# Substitutions in a minibinder against a Bacteroides SusC/RagA family TonB-linked outer membrane protein

Target sequence: MKKHLLFFLFLVLGSMLYAQGMKTVTGVVVDEYGEPMPGVSVVVKGTTNGTVTDLDGKFTITVPIGSILVFSFVGYQTMEVKVGANTGSIRVEMKPNYQNLDNTLD

Starting binder sequence: NSSSSEEEVIETIESIIKMIENLIKILVEMIKNGGNPEKVSGIIQQITQFLTILESVLEEAND

This is the structural model for those sequences.
């Protein structure tokens, strides 16, 4: 199957281009009470690459250095974190969308 | 647009499906462990939102 050979070659070339600028970021996402938040979406801004936090609120994602990680959960404010060369483990605290609470009294 | 637009749509669909899949796994584990009802509800709403987005993307892809 000659098509998969060309596809494999492009994958190898692509991985070589990313290898020097990629960083594995780990972290934990918690709510305003410090409790782990499972199921939080963690997506690289401007891409479709992402993951979700596990039962302990933990995530692991490999991204280019300089990427912005977007954290979102229904009912909570979106959080953005920029990945630097020295970024290792991060702790993200999600805050509820208080505007809905303040404005619900019509 | 043509084939490059189609590749981007397919990539988007695959990413959304992967996110939904992961959310379902987390949901099942939370239910098994007696998870917080509010967080369980939040994950269900996350899945619903991704499903809505998936529907929108699939409608665009059928054009």
């Amino acid at each position: 199957m000659k098509k998969h050979l060309l596809f494999f070659l492009f994958l190898v070339l692509g991985s070589m281009l990313y290898a020097q600028g990629m960083k594995t970021v780990t972290g934990v996402v918690v709510d305003e009470y410090g409790e782990p938040m499972p199921g939080v979406s963690v997506v690289v801004k401007g891409t479709t690459n992402g993951t979700v936090t596990d039962l302990d609120g933990k995530f692991t994602i490999t991204v280019p250095i300089g990427s912005i990680l977007v954290f979102s959960f229904v009912g909570y404010q979106t959080m953005e974190v920029k990945v630097g060369a020295n970024t290792g483990s991060i702790r993200v605290e999600m805050k509820p969308n208080y505007q809905n609470l303040d404005n619900t009294l019509d | 647009n043509s084939s490059s637009s189609e590749e981007e749509v397919i990539e988007t669909i695959e990413s959304i499906i992967k996110m939904i899949e992961n959310l379902i796994k987390i949901l099942v584990e939370m239910i098994k462990n007696g998870g917080n009802p509010e967080k369980v509800s939040g994950i269900i709403q996350q899945i619903t939102q991704f499903l809505t987005i998936l529907e929108s993307v699939l409608e665009e892809a059928n054009d």

The site comprised strand residues of the target (Gly39 to Ser41, Val43, Gly50 to Asp54 and Ser72) and its loop residues Pro38, Thr48, Asn49, Leu55, Phe73 and Val74. The 63-residue binder faced this surface with two helices. Each candidate carried binder substitutions made on the running best and was compared with it. All structures and binding outcomes were computed, and none was measured.

## Lysine 39 to glycine and glutamine 46 to arginine

This candidate was predicted to bind far worse than the starting design and could not be placed reliably on the target. In helix 2, Lys39 had formed a salt bridge with target Asp31, while Gln46 had hydrogen-bonded to target Ser41 and the backbone of target Gly39, Ser72 and Val74. Glycine cannot form a salt bridge, and arginine may be too long for the glutamine's place. Either substitution could have been responsible.

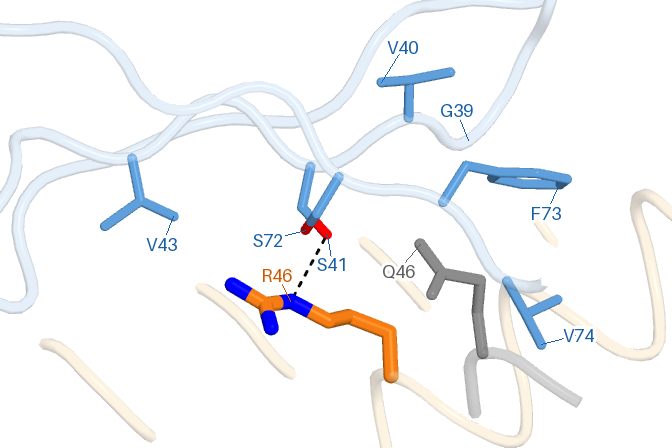
Glutamine 46 to arginine near target Gly39, Ser41, Ser72 and Val74, with the old side chain gray, the new one orange and target residues blue. These views use one predicted model apiece and draw its polar contacts as dashes; the text counts only contacts that most of the models share.

## Methionine 19 to glutamate

Predicted affinity was far lower, and the binding mode became uncertain. Met19, in helix 1, had lain across target Ser41, Gly50, Thr51 and Val52. That uncharged strand surface probably could not repay the cost of stripping water from a carboxylate.

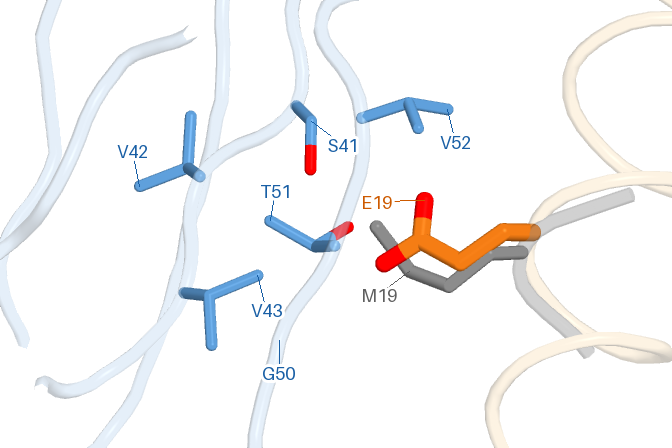
Methionine 19 to glutamate beside target Ser41, Gly50, Thr51 and Val52.

## Asparagine 1 to serine and serine 15 to aspartate

The pair was expected to enhance affinity and became the running best. Position 1, at the binder's terminus, had no stable target contact with either residue. In helix 1, Asp15 kept the serine's hydrogen bond and packing with target Thr48, and binder Phe50 newly touched target Ser41. A carboxylate may accept a bond from threonine more strongly, although the two substitutions were not separated.

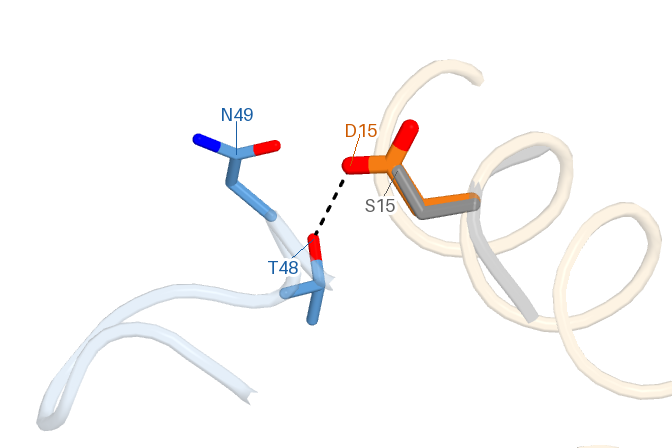
Serine 15 to aspartate near target Thr48 and Asn49, with the old binder superposed on the new pose.

## Isoleucine 26 to valine

This candidate scored about level with the running best and was not retained. Ile26, in helix 1, had touched target Pro38 and Asp54, whereas the shorter valine reached only Pro38. The Asp54 contact apparently contributed little.

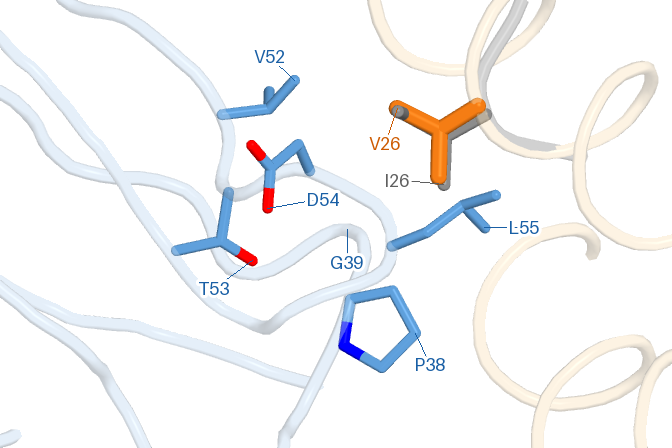
Isoleucine 26 to valine near target Pro38 and Asp54.

## Threonine 12 to lysine and glycine 42 to alanine

These substitutions gave a better predicted binder, and both were carried forward. In helix 1, Thr12 had only grazed target Thr48, and the longer lysine rested against it. In helix 2, Gly42 had been marginally in reach of target Phe73 and Val74, and alanine brought a methyl group against Phe73. Alanine also favors helices more than glycine does. Either substitution may have helped, despite the loss of contact between binder Ile43 and target Gly39.

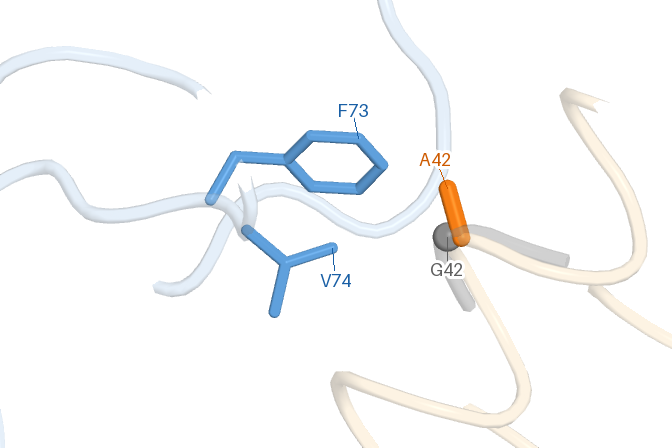
Glycine 42 to alanine beside target Phe73 and Val74.

## Isoleucine 16 to lysine and glutamine 46 to glutamate

This candidate scored far below the running best. Ile16, in helix 1, had packed against target Thr48, which lysine scarcely reached. Glu46 still touched target Phe73 and Val74 but lost the hydrogen bonds to the backbone of target Gly39, Ser72 and Val74. Glutamate has nearly the shape of glutamine but cannot donate to backbone carbonyls, which plausibly explains part of the drop.

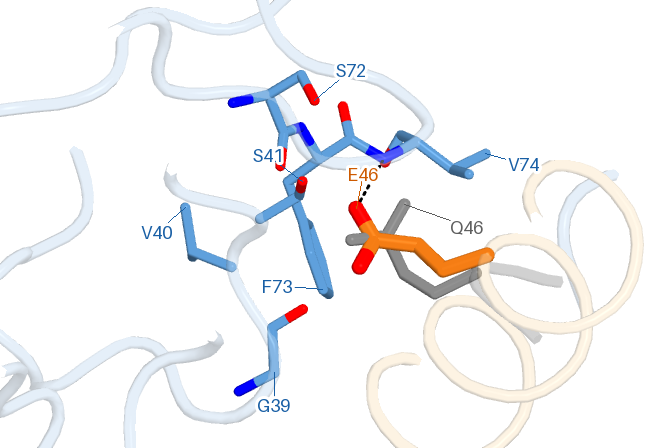
Glutamine 46 to glutamate among target Gly39, Ser72, Phe73 and Val74.

## Isoleucine 43 to arginine, glutamine 46 to leucine and glutamine 49 to glutamate

Together these were expected to reduce affinity greatly, and no trustworthy complex emerged. All lay in helix 2, where Ile43 had touched target Phe73, Gln49 had touched target Val74, and Gln46 had bonded to the target backbone. Leucine's side chain cannot hydrogen-bond, and the other substitutions brought charges toward nonpolar residues. Their individual effects remained unresolved.

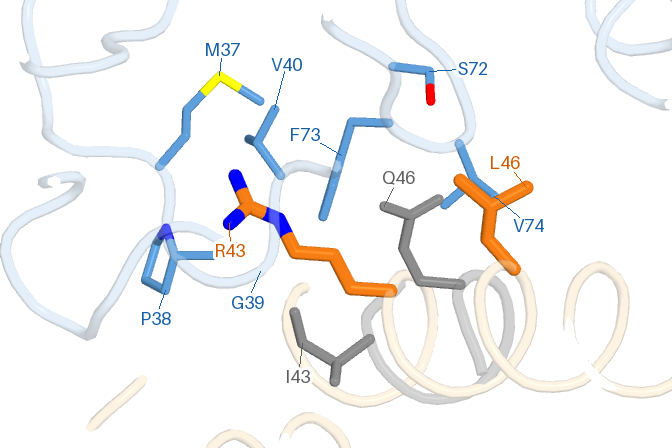
Glutamine 46 to leucine and isoleucine 43 to arginine near target Gly39, Phe73 and Val74, with the candidate superposed on the earlier pose.

## Methionine 19 to lysine

Lysine made a much poorer predicted binder, with no dependable position on the target. In the running best, Met19 had covered target Gly50 and Thr51. Lysine is similarly long and flexible but ends in a charge. Since glutamate had also fared badly, this patch appeared to disfavor charge of either sign.

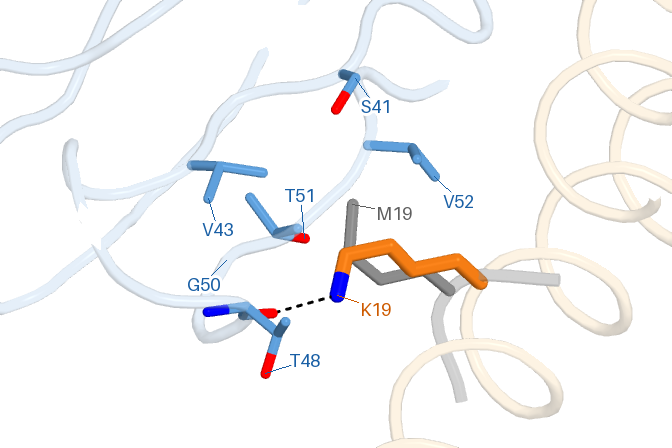
Methionine 19 to lysine over target Gly50, Thr51 and Val52.

## Alanine 42 to glycine and isoleucine 43 to glutamine

Predicted affinity was lower for this pair. Both original helix 2 residues had packed against target Phe73. Gly42 only brushed target Phe73 and Val74, while Gln43 touched target Gly39 instead. The loss of nonpolar cover on the aromatic ring was a likely cause.

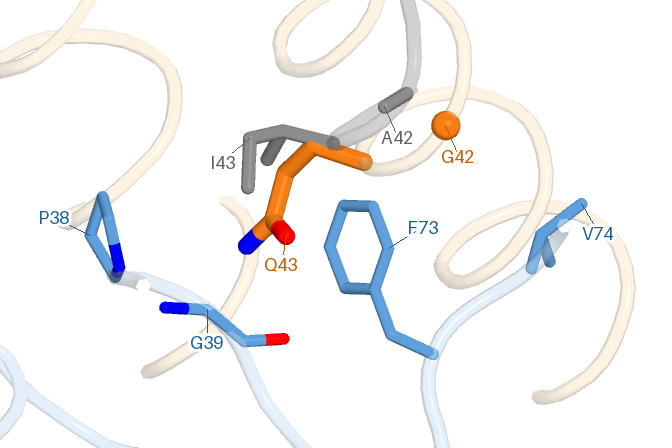
Isoleucine 43 to glutamine and alanine 42 to glycine near target Gly39, Phe73 and Val74.

## Glutamate 29 to aspartate and glutamine 45 to leucine

The candidate was predicted to bind worse. Position 29, in helix 1, still touched target Leu55, and position 45, in helix 2, still touched target Val74, so the contacts did not explain the result. Aspartate's weaker helix preference was one possible factor.

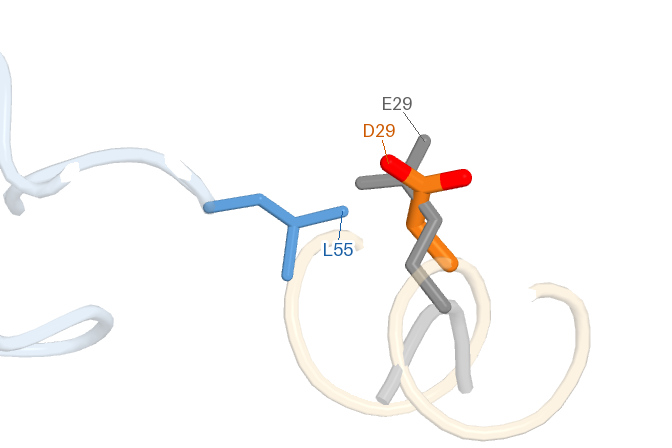
Glutamate 29 to aspartate beside target Leu55.

## Asparagine 22 to glutamine

This substitution was expected to enhance affinity and entered the running best. Asn22, in helix 1, had by now only a slight contact with target Val52. Gln22 packed against that valine and hydrogen-bonded to its backbone and to target Thr51. The extra methylene probably brought the amide within reach of the strand. The gain came although binder Ile26 lost contact with target Asp54, and binder Gln46 stopped packing against target Val74.

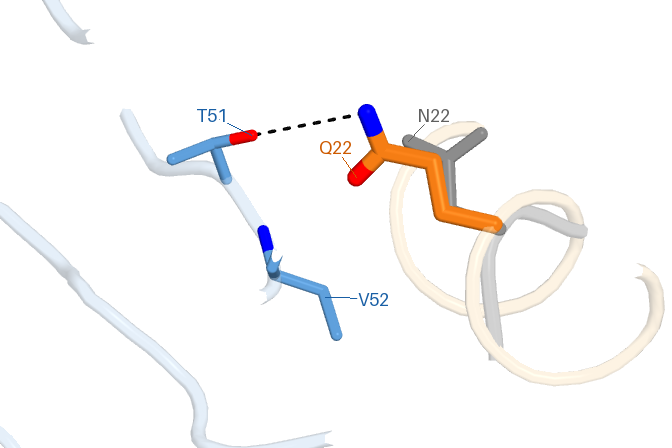
Asparagine 22 to glutamine beside target Thr51 and Val52.

## Isoleucine 43 to valine

Valine scored below isoleucine at this helix 2 position. Both touched target Phe73, but the smaller side chain may have filled the space less well. Elsewhere, binder Met19 lost contact with target Val43, while binder Ile26 and Gln46 regained their packing with target Asp54 and Val74, respectively, suggesting a small shift of the binder.

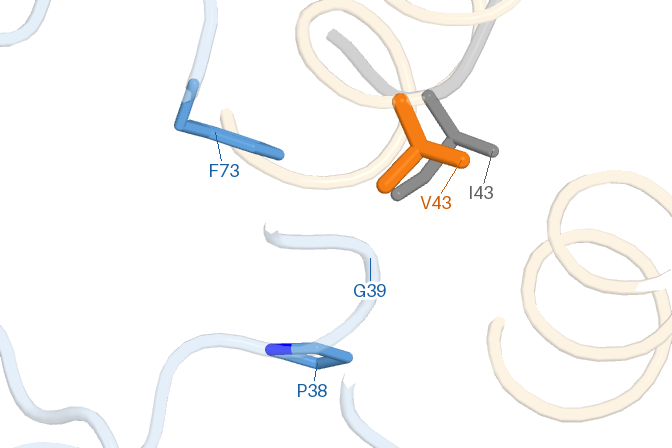
Isoleucine 43 to valine near target Pro38, Gly39 and Phe73.

## Isoleucine 16 to alanine

The result was a poorer predicted binder. Ile16 had rested on target Thr48, whereas alanine kept no consistent target contact. Binder Lys12 also lost Thr48, and binder Met19 exchanged target Val43 for Ser41. Isoleucine's nonpolar bulk thus seemed to help seat this stretch of helix 1, consistent with the weak contact made earlier by lysine.

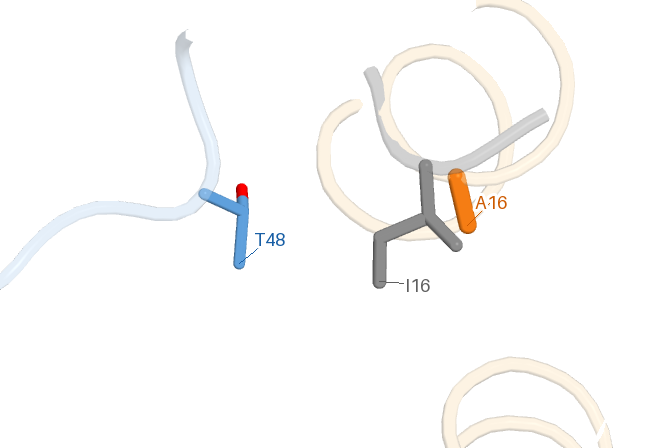
Isoleucine 16 to alanine beside target Thr48.

## Leucine 23 to aspartate and glutamate 29 to phenylalanine

These helix 1 substitutions were expected to reduce affinity. Leu23 had spanned target Gly39 and Val52, but aspartate touched only Val52. Phe29 kept the contact with target Leu55, and binder Ile26 gained contacts with target Pro38 and Leu55. On the other helix, Gln46 lost its bonds to the backbone of target Ser72 and Val74 and its packing with Phe73. A charge in leucine's place may have unsettled the interface, although phenylalanine could also have contributed.

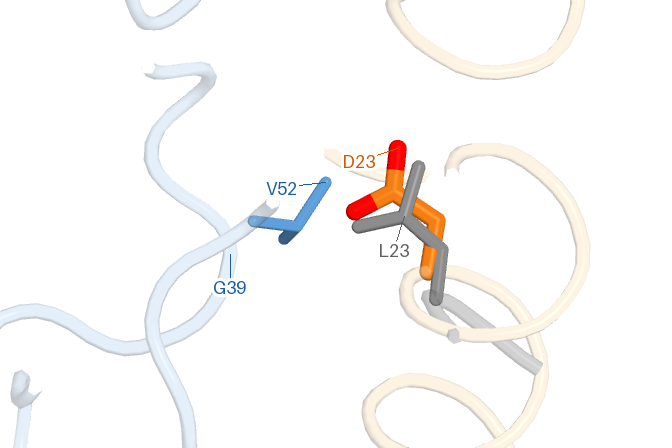
Leucine 23 to aspartate near target Gly39 and Val52.

## Serine 3 to leucine, glutamine 49 to isoleucine and leucine 58 to isoleucine

This candidate was predicted to bind better and became the running best. Position 3 in helix 1 and position 58 in helix 2 had no lasting target contact before or after. Ile49, in helix 2, only skimmed target Val74, as glutamine had. Binder Gln22 even lost its bond to the backbone of target Val52. The contacts therefore offered no explanation for the gain.

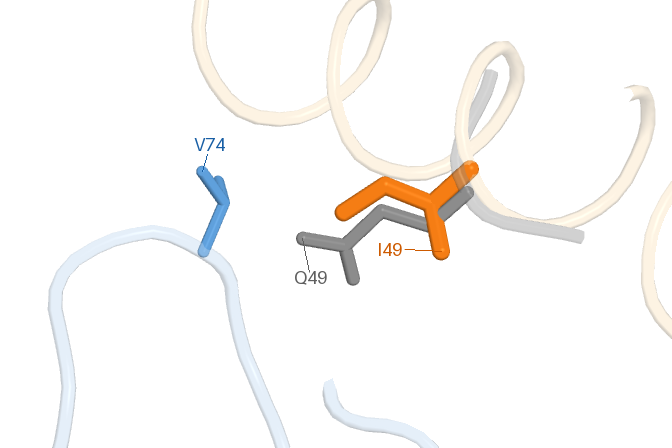
Glutamine 49 to isoleucine near target Val74.

## Lysine 25 to glutamate and glutamate 29 to lysine

Predicted affinity was essentially unchanged, and the running best was kept. Both charge reversals lay in helix 1. Position 25 had no persistent target contact with either residue, and Lys29 touched target Leu55 as glutamate had. That contact probably relied on the side chain's methylene groups more than on its charge.

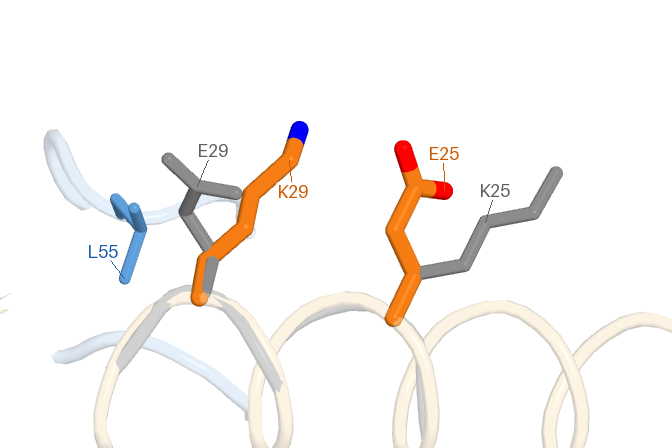
Glutamate 29 to lysine and lysine 25 to glutamate, with target Leu55.

## Glutamine 22 to glutamate and isoleucine 43 to valine

The pair scored below the running best. Glu22 still touched target Val52 but lacked glutamine's hydrogen bond to target Thr51, and binder Met19 lost contact with both residues. Val43 in the binder remained against target Phe73. Valine alone had already lowered predicted affinity, so the glutamate's share was uncertain.

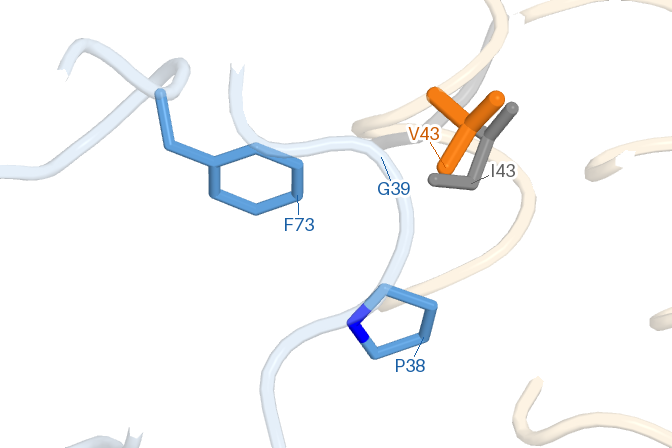
Isoleucine 43 to valine near target Pro38, Gly39 and Phe73.

## The overall best design

The best design carried Ser1, Leu3, Lys12, Asp15, Gln22, Ala42, Ile49 and Ile58 as substitutions. It was predicted to bind far better than the starting design, and its interface was modelled with confidence.

Final binder sequence: SSLSSEEEVIEKIEDIIKMIEQLIKILVEMIKNGGNPEKVSAIIQQITIFLTILESVIEEAND

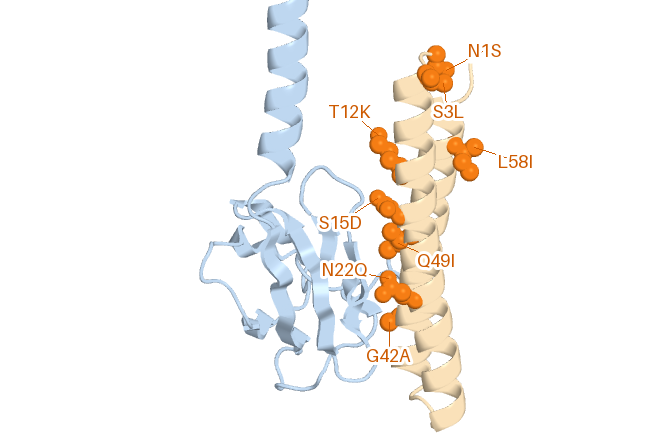
The final complex, with the target pale blue, the binder pale orange and side chains that differ from the start as orange spheres.

## What the predictions favored at this site

On helix 1, the predictions favored an uncharged, nonpolar Met19 over the target's Gly50 to Val52 strand, with Gln22 reaching target Thr51 and a bulky Ile16 against target Thr48. Lys12 and Asp15 at the same threonine, and Leu23 across target Gly39 and Val52, were supported only by combined substitutions. Positions 25, 26 and 29 tolerated some variation.

On helix 2, the predictions favored nonpolar cover of target Phe73 by Ala42 and Ile43, and the neutral amide of Gln46 bonded to the backbone of target Gly39, Ser72 and Val74. Every candidate that replaced Gln46 had far lower predicted affinity, although each also carried other substitutions.

The clearest changes to avoid, by these predictions, were a charge at position 19 and smaller side chains at positions 16 and 43, followed by loss of the amide at 46 and a carboxylate at 23.